Nanobody replacements against a DUF3795 domain-containing protein

The starting design is a 119-residue nanobody that sits against a DUF3795 domain-containing protein from Lentisphaerota, using all three CDR loops and part of its framework. All structures and changes in binding described here come from computation, not experiment.

Target sequence: MPINISPCGLVCSRCDAYRATQENSAEKLELVAADWRKRYHCDEIRAESIACDGCMTEGGRKCHHCEYSCPIRPCAISKGVKLCSECAEYPCAKLKEFYSFAPERSEAMKKMLDAIAEVEKKMHSAF

Starting binder: QVQLQESGGGLVQAGGSLRLSCAASGTDVSRHNMGWYRQAPGKQREWVAGILNDGRTNYADFVKGRFTISRDNAKNTVFLQMNSLKPEDTAVYYCNRIFPFGGFAYHPWGKGTQVTVSS

A model of the two together, with the target as the first chain:
Amino acid sequence: MPINISPCGLVCSRCDAYRATQENSAEKLELVAADWRKRYHCDEIRAESIACDGCMTEGGRKCHHCEYSCPIRPCAISKGVKLCSECAEYPCAKLKEFYSFAPERSEAMKKMLDAIAEVEKKMHSAF
Amino acid sequence: QVQLQESGGGLVQAGGSLRLSCAASGTDVSRHNMGWYRQAPGKQREWVAGILNDGRTNYADFVKGRFTISRDNAKNTVFLQMNSLKPEDTAVYYCNRIFPFGGFAYHPWGKGTQVTVSS
Repeated sequence: MPINISPCGLVCSRCDAYRATQENSAEKLELVAADWRKRYHCDEIRAESIACDGCMTEGGRKCHHCEYSCPIRPCAISKGVKLCSECAEYPCAKLKEFYSFAPERSEAMKKMLDAIAEVEKKMHSAF
Repeated sequence: QVQLQESGGGLVQAGGSLRLSCAASGTDVSRHNMGWYRQAPGKQREWVAGILNDGRTNYADFVKGRFTISRDNAKNTVFLQMNSLKPEDTAVYYCNRIFPFGGFAYHPWGKGTQVTVSS
């Protein structure tokens, strides 16, 4: 399965809902939904609401809350970047707020984006 | 059916204090990350403070120790204690559940509670 990374640094290709969706397995997707209802204490979660083709895939399915509530994806689209690390304003207050509600999980995401941002800065200065 | 109701706003002089309340029904506030946001006229809604489901708290830089978020699980209520209020704190204040990495439930914003700080 090809690597798929969202603008915020989440690795979609390692996400259970993404993987179940790409395998076209309704059974696996329901197992993911059941696990997430327990893990996140959120009885509203249903298989059809978590089906996902990757947040930056044009015309693809997106987890309902990611499509509706996420502030990062619309910003990345409007700025024409595929990763927040490619944005001139990186790191920004919007992303810091987003990370603050999952500090342990977002540490690796931030480290990866920081490394990419440093490479981008070097490439731009080499002109 | 999740409902969050903000209250406790009002008119206060600079330097004064207010305590905002966010009463929840249809959900258990102890199981979720909860947050306070504010929106001044003509400005975008901005995050103010958060409390994780494990009790850790975080604050926007502009808070500078003046506000304290807390939770009373028995009352299913989240609070924002606001001290040393400044005119720039004037806004409508909102609470909401916050789900990391996009969240999993739609949660419309409530009407909020107006805070007005006079000089």

Numbering is sequential along each chain, not by an antibody scheme. Binder N33, W47, L52 and I98 surround target F101, while binder R31 and H32 meet target H41. Binder R56 and R97 form salt bridges with target E104 and E44, respectively. The binder has its own F101, in CDR3.

Each trial alters the template, meaning the best design so far, and is judged against it on predicted binding.

Trial 1, F104I, is about level with the template by the score. The binder's ring leaves target W36 and Y40, and the isoleucine's backbone hydrogen-bonds to target S69. Binder P100 picks up target Y40, perhaps compensating. The template stays.

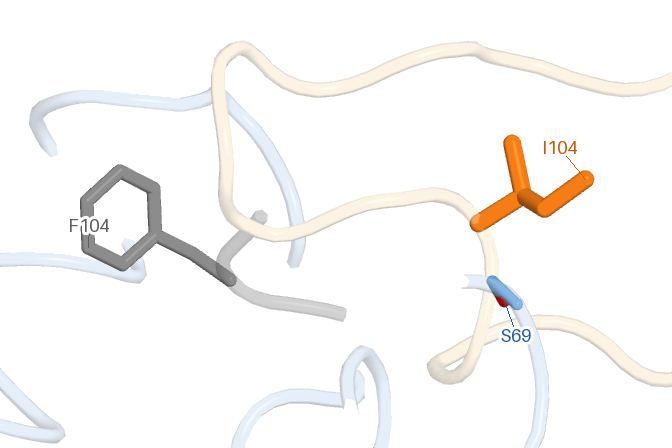
F104I near target S69, with the old binder laid onto the new pose, the old side chain gray, the new orange and target residues blue. Only one of the repeated predictions is pictured each time, with dashes for its possible hydrogen bonds; the text goes by what most predictions agree on, which may be fewer bonds.

Trial 2, L52F/F101N, is far inferior by the score. In the template, binder L52 lies against target F101 and P103, and binder F101 against target F98, A102, R105, S106 and M109. The variant cannot be placed reliably, and either replacement could be responsible.

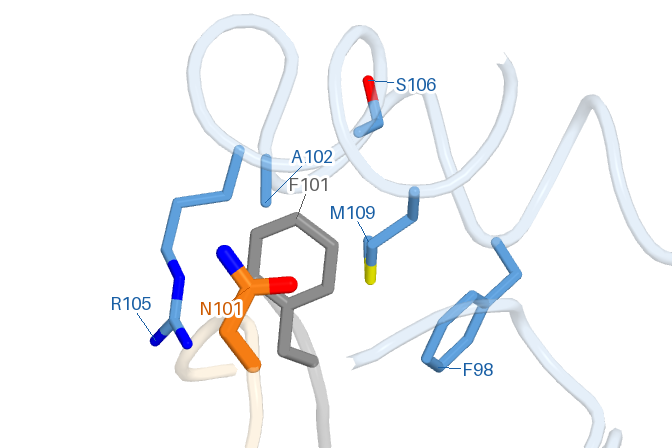
F101N with target F98, A102, R105, S106 and M109.

In trial 3, M34L/G50F proves inferior. Both original residues only graze target F101, and the variant has no dependable pose. A ring may not fit where glycine was, though M34L could also contribute.

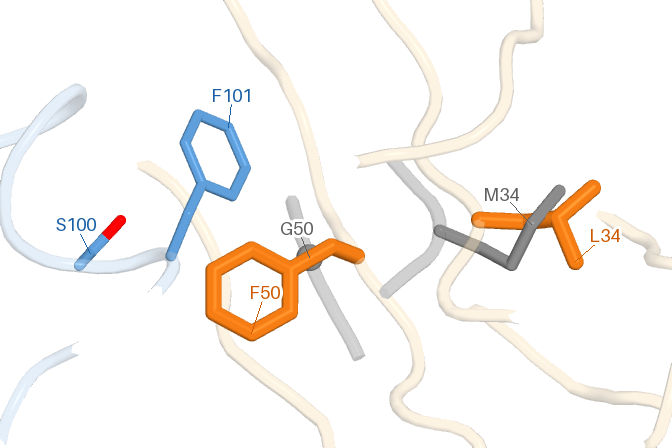
M34L/G50F beside target S100 and F101.

Trial 4 makes R31S/G50Y, which is far inferior. It removes the arginine that hydrogen-bonds to target H41 and again puts a ring near target F101. No trustworthy pose emerges, and crowding at binder position 50 is a plausible common cause.

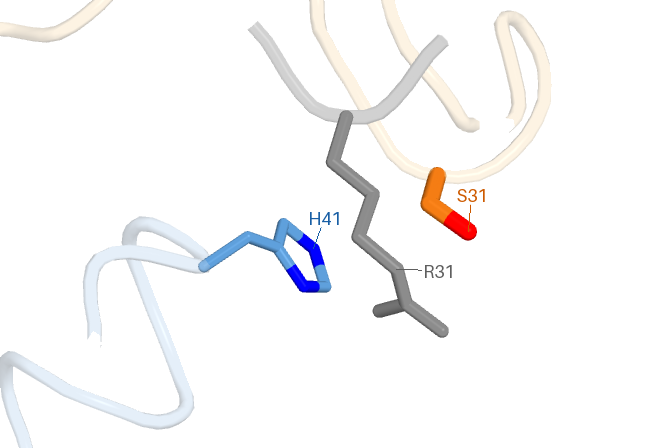
R31S beside target H41.

With P100F, trial 5 leaves the score essentially unchanged. Proline's contact with target A102 gives way to phenylalanine's with target Y40, apparently an even trade of nonpolar surface. Proline stays.

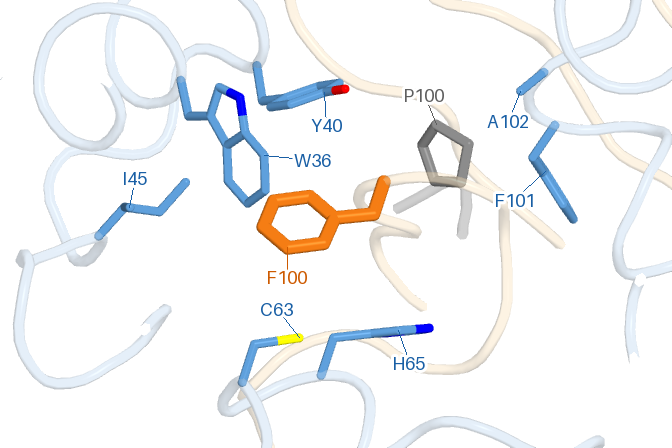
P100F among target residues including Y40, F101 and A102.

Trial 6, I98K/A105F, is far superior by the score and becomes the template. The lysine keeps isoleucine's contact with target F101 and adds a salt bridge to target E97, which also gains a hydrogen bond from binder Y37. Binder position 105 leaves target E44 and merely brushes target H64. Lysine's greasy stem and charged tip seem suited to a ring beside an acid, but the two replacements are not tested apart.

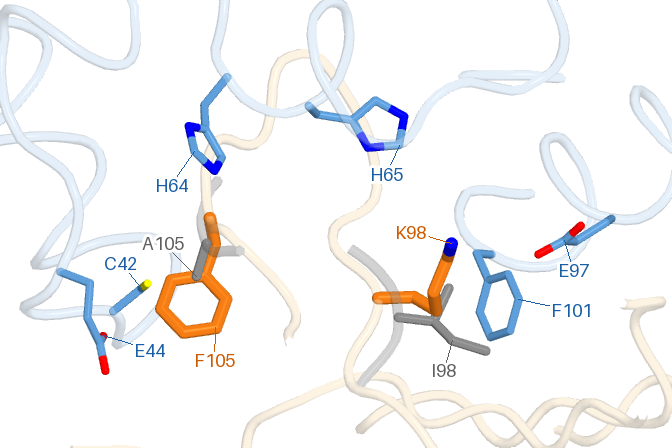
I98K/A105F with target residues including E44, H64, E97 and F101.

In trial 7, G50Q/G102I/Y106Q is far inferior. Two glycines with only glancing contacts acquire side chains, and the tyrosine resting on target H64 is removed. Without a reliable pose the cause is uncertain, although enlarging binder G50 again accompanies a loss.

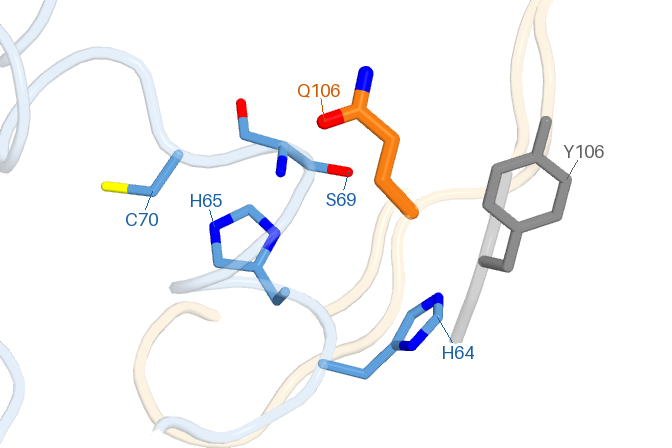
Y106Q near target H64, H65, S69 and C70, with the variant laid onto the earlier design's pose.

The single replacement of trial 8, N33L, is far inferior by the score. Leucine still touches target F101, but its side chain cannot make asparagine's hydrogen bond to that residue's backbone. Covering a polar backbone group without giving it a partner probably explains the cost.

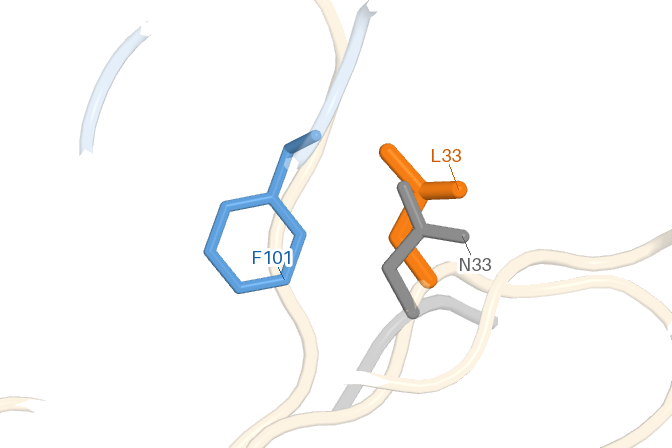
N33L against target F101.

Trial 9, F104G, is superior and is carried forward. The ring had contacted target W36, I50, H64 and H65, whereas glycine only skims the surface. Meanwhile binder F101 gains contacts with target L10, A102 and M109. Less bulk or more backbone freedom may let CDR3 settle better.

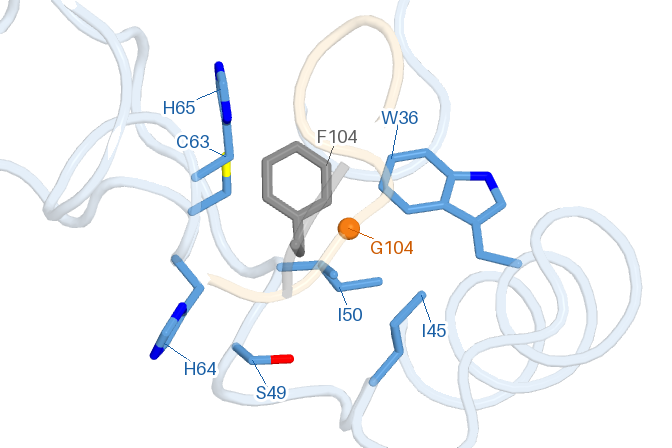
F104G among target residues including W36, I50, H64 and H65.

R31V/F99L, in trial 10, roughly ties with the template and is not kept. Valine lies against target H41 as arginine did, and leucine retains target C42 while losing Y40. Together, these smaller nonpolar side chains appear adequate.

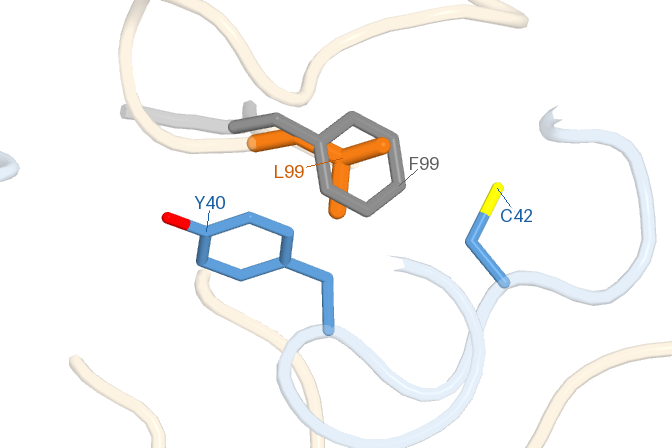
F99L beside target Y40 and C42.

Trial 11 combines R31W/I51V/F101Q and is superior by the score, so all three enter the template. Tryptophan takes over the contact with target H41, and valine, like isoleucine, scarcely reaches target F101. Glutamine gives up extensive packing for light contact with target L10, H65 and R105. A broad ring may suit the histidine, but the contacts do not clearly explain the gain.

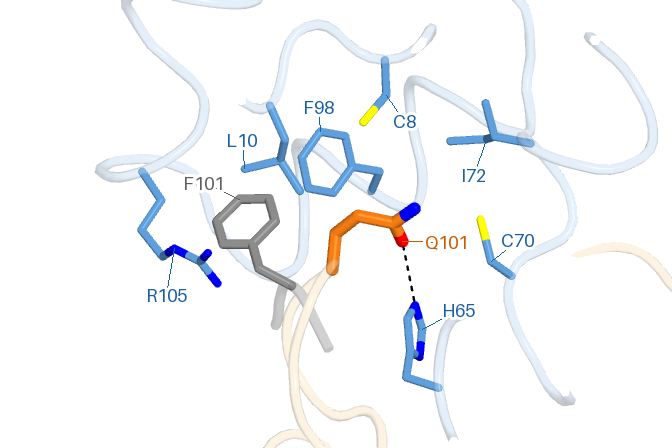
F101Q among target residues including L10, H65, F98 and R105.

In trial 12, H32M/G102L comes out inferior. Leucine reaches target W36 and H65, but methionine loses histidine's hold on target H41. The salt bridge from binder R97 to target E44 also goes, as does the hydrogen bond from binder N58 to target S100. These losses may outweigh the added packing.

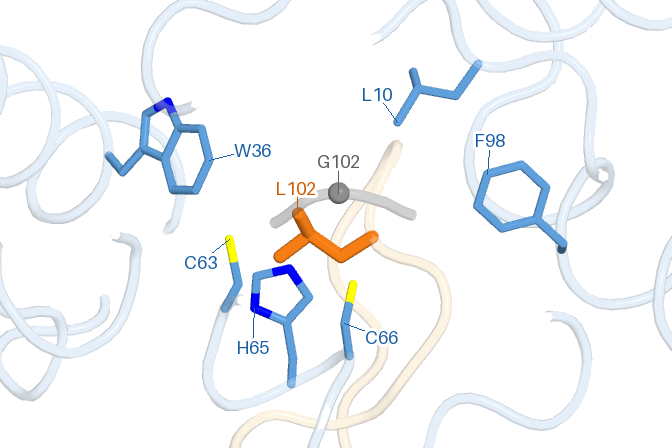
G102L among target residues including L10, W36 and H65.

Trial 13, K98I/Q101F/G104F, is far inferior by the score. Of these restored starting residues, binder F101 regains target F98, R105 and M109, while binder F104 finds no lasting partner. Target E97 loses both its salt bridge and its hydrogen bond from binder Y37. This supports the importance of that polar cluster without isolating it.

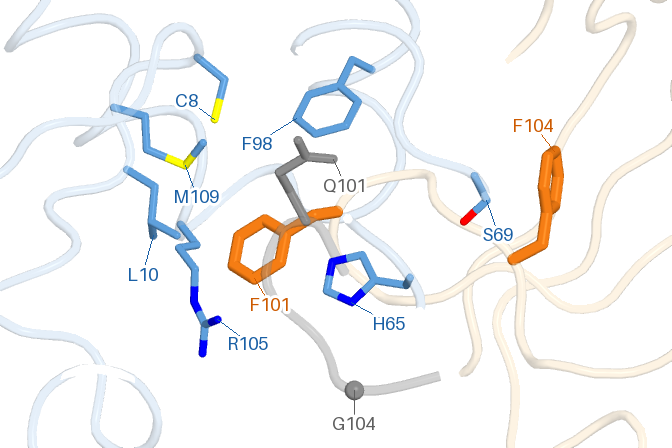
Q101F/G104F with target residues including F98, R105 and M109.

V51I alone, in trial 14, makes no real difference to the score, and valine stays. Either side chain hardly meets target F101. The gain in trial 11 therefore probably comes from R31W, F101Q or both.

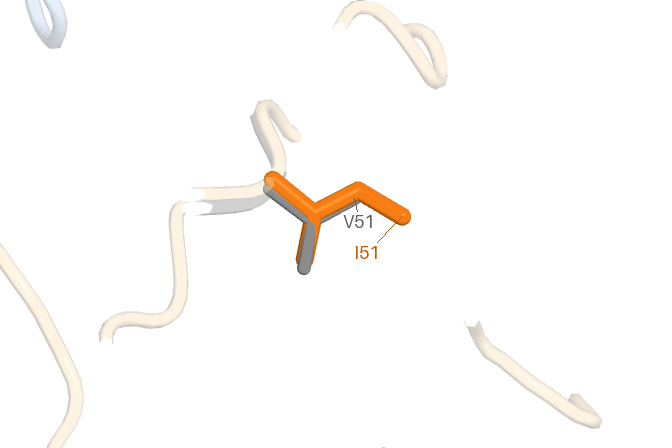
V51I, with no target residue close enough to draw.

Trial 15, H32N/G102M/F105N, is inferior to the template. Methionine settles against target W36, C63 and C66, and the backbone of binder N105 hydrogen-bonds to target S69, but binder position 32 loses target H41. As in trial 12, losing the histidine cannot be separated from enlarging the glycine.

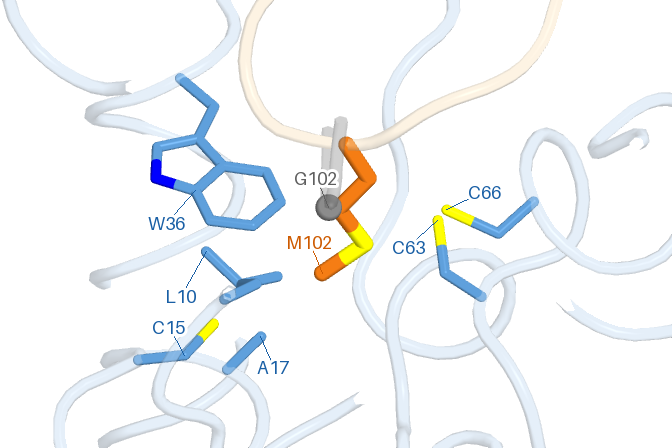
G102M among target residues including W36, C63 and C66.

In trial 16, M34F is on a par with the template and is not adopted. Both side chains sit at the fringe of target F101. Binder Y106 gains contact with target Y68 while binder N58 loses its hydrogen bond to target S100, changes that may cancel.

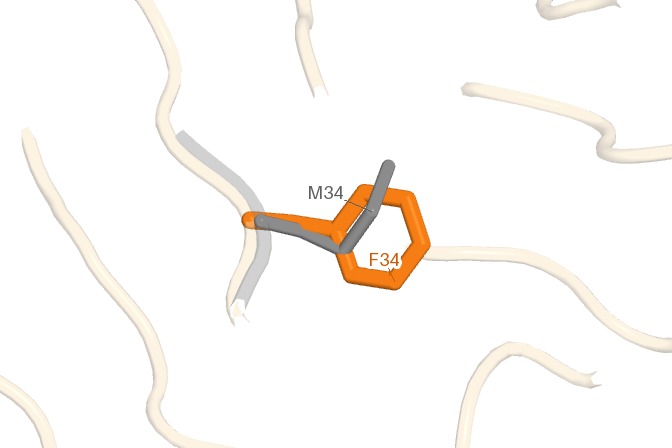
M34F, with no target residue near enough to show.

Trial 17, G35Y/V51Y/Y59Q, is far inferior by the score. Binder G35 and V51 had lightly touched target F101, and binder Y59 target K96. The variant yields no credible pose. The new tyrosines may crowd the interface or disturb the nanobody's fold.

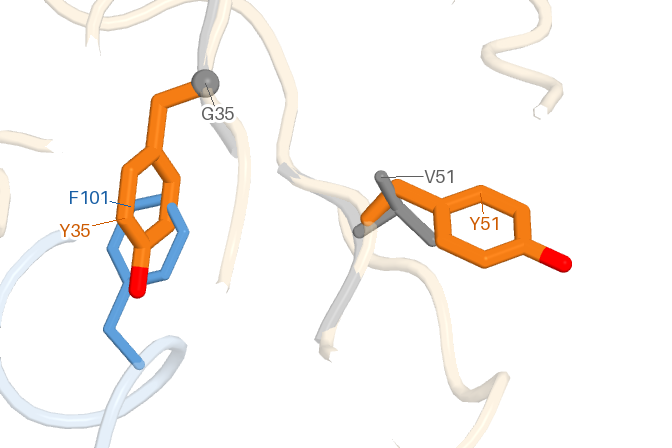
G35Y/V51Y near target F101, with the variant laid onto the earlier design's pose.

The best design is the template from trial 11, carrying R31W/I51V/I98K/F101Q/F104G/A105F. It is far superior to the start by the score, and its interface is predicted with confidence.

Final binder: QVQLQESGGGLVQAGGSLRLSCAASGTDVSWHNMGWYRQAPGKQREWVAGVLNDGRTNYADFVKGRFTISRDNAKNTVFLQMNSLKPEDTAVYYCNRKFPQGGGFYHPWGKGTQVTVSS

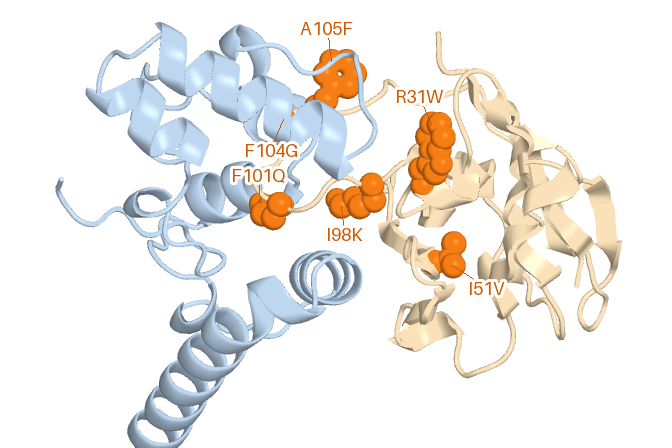
The whole final complex, with the target pale blue, the binder pale orange and side chains that differ from the start as orange spheres.

The predictions favor a binder that encloses target F101 and satisfies the polar groups around it. Binder W47 and L52 supply nonpolar packing, and N33 bonds to the target backbone, the requirement best supported by a single replacement. Lysine at binder position 98 and tyrosine at 37 engage target E97. Binder R56, D61 and R97 form modelled salt bridges with target E104, K96 and E44, respectively, though no trial replaces them.

Near target Y40 and H41, the favored binder has W31, H32, F99 and P100, with some latitude at 31, 99 and 100. It keeps glycine at 102 and 104 and needs no ring at 101, and extra CDR3 packing is no guarantee of stronger predicted binding. The predictions argue against losing the hydrogen bond of binder N33 and, less certainly because those replacements come in combinations, against replacing binder H32 or enlarging binder G35, G50 or G102.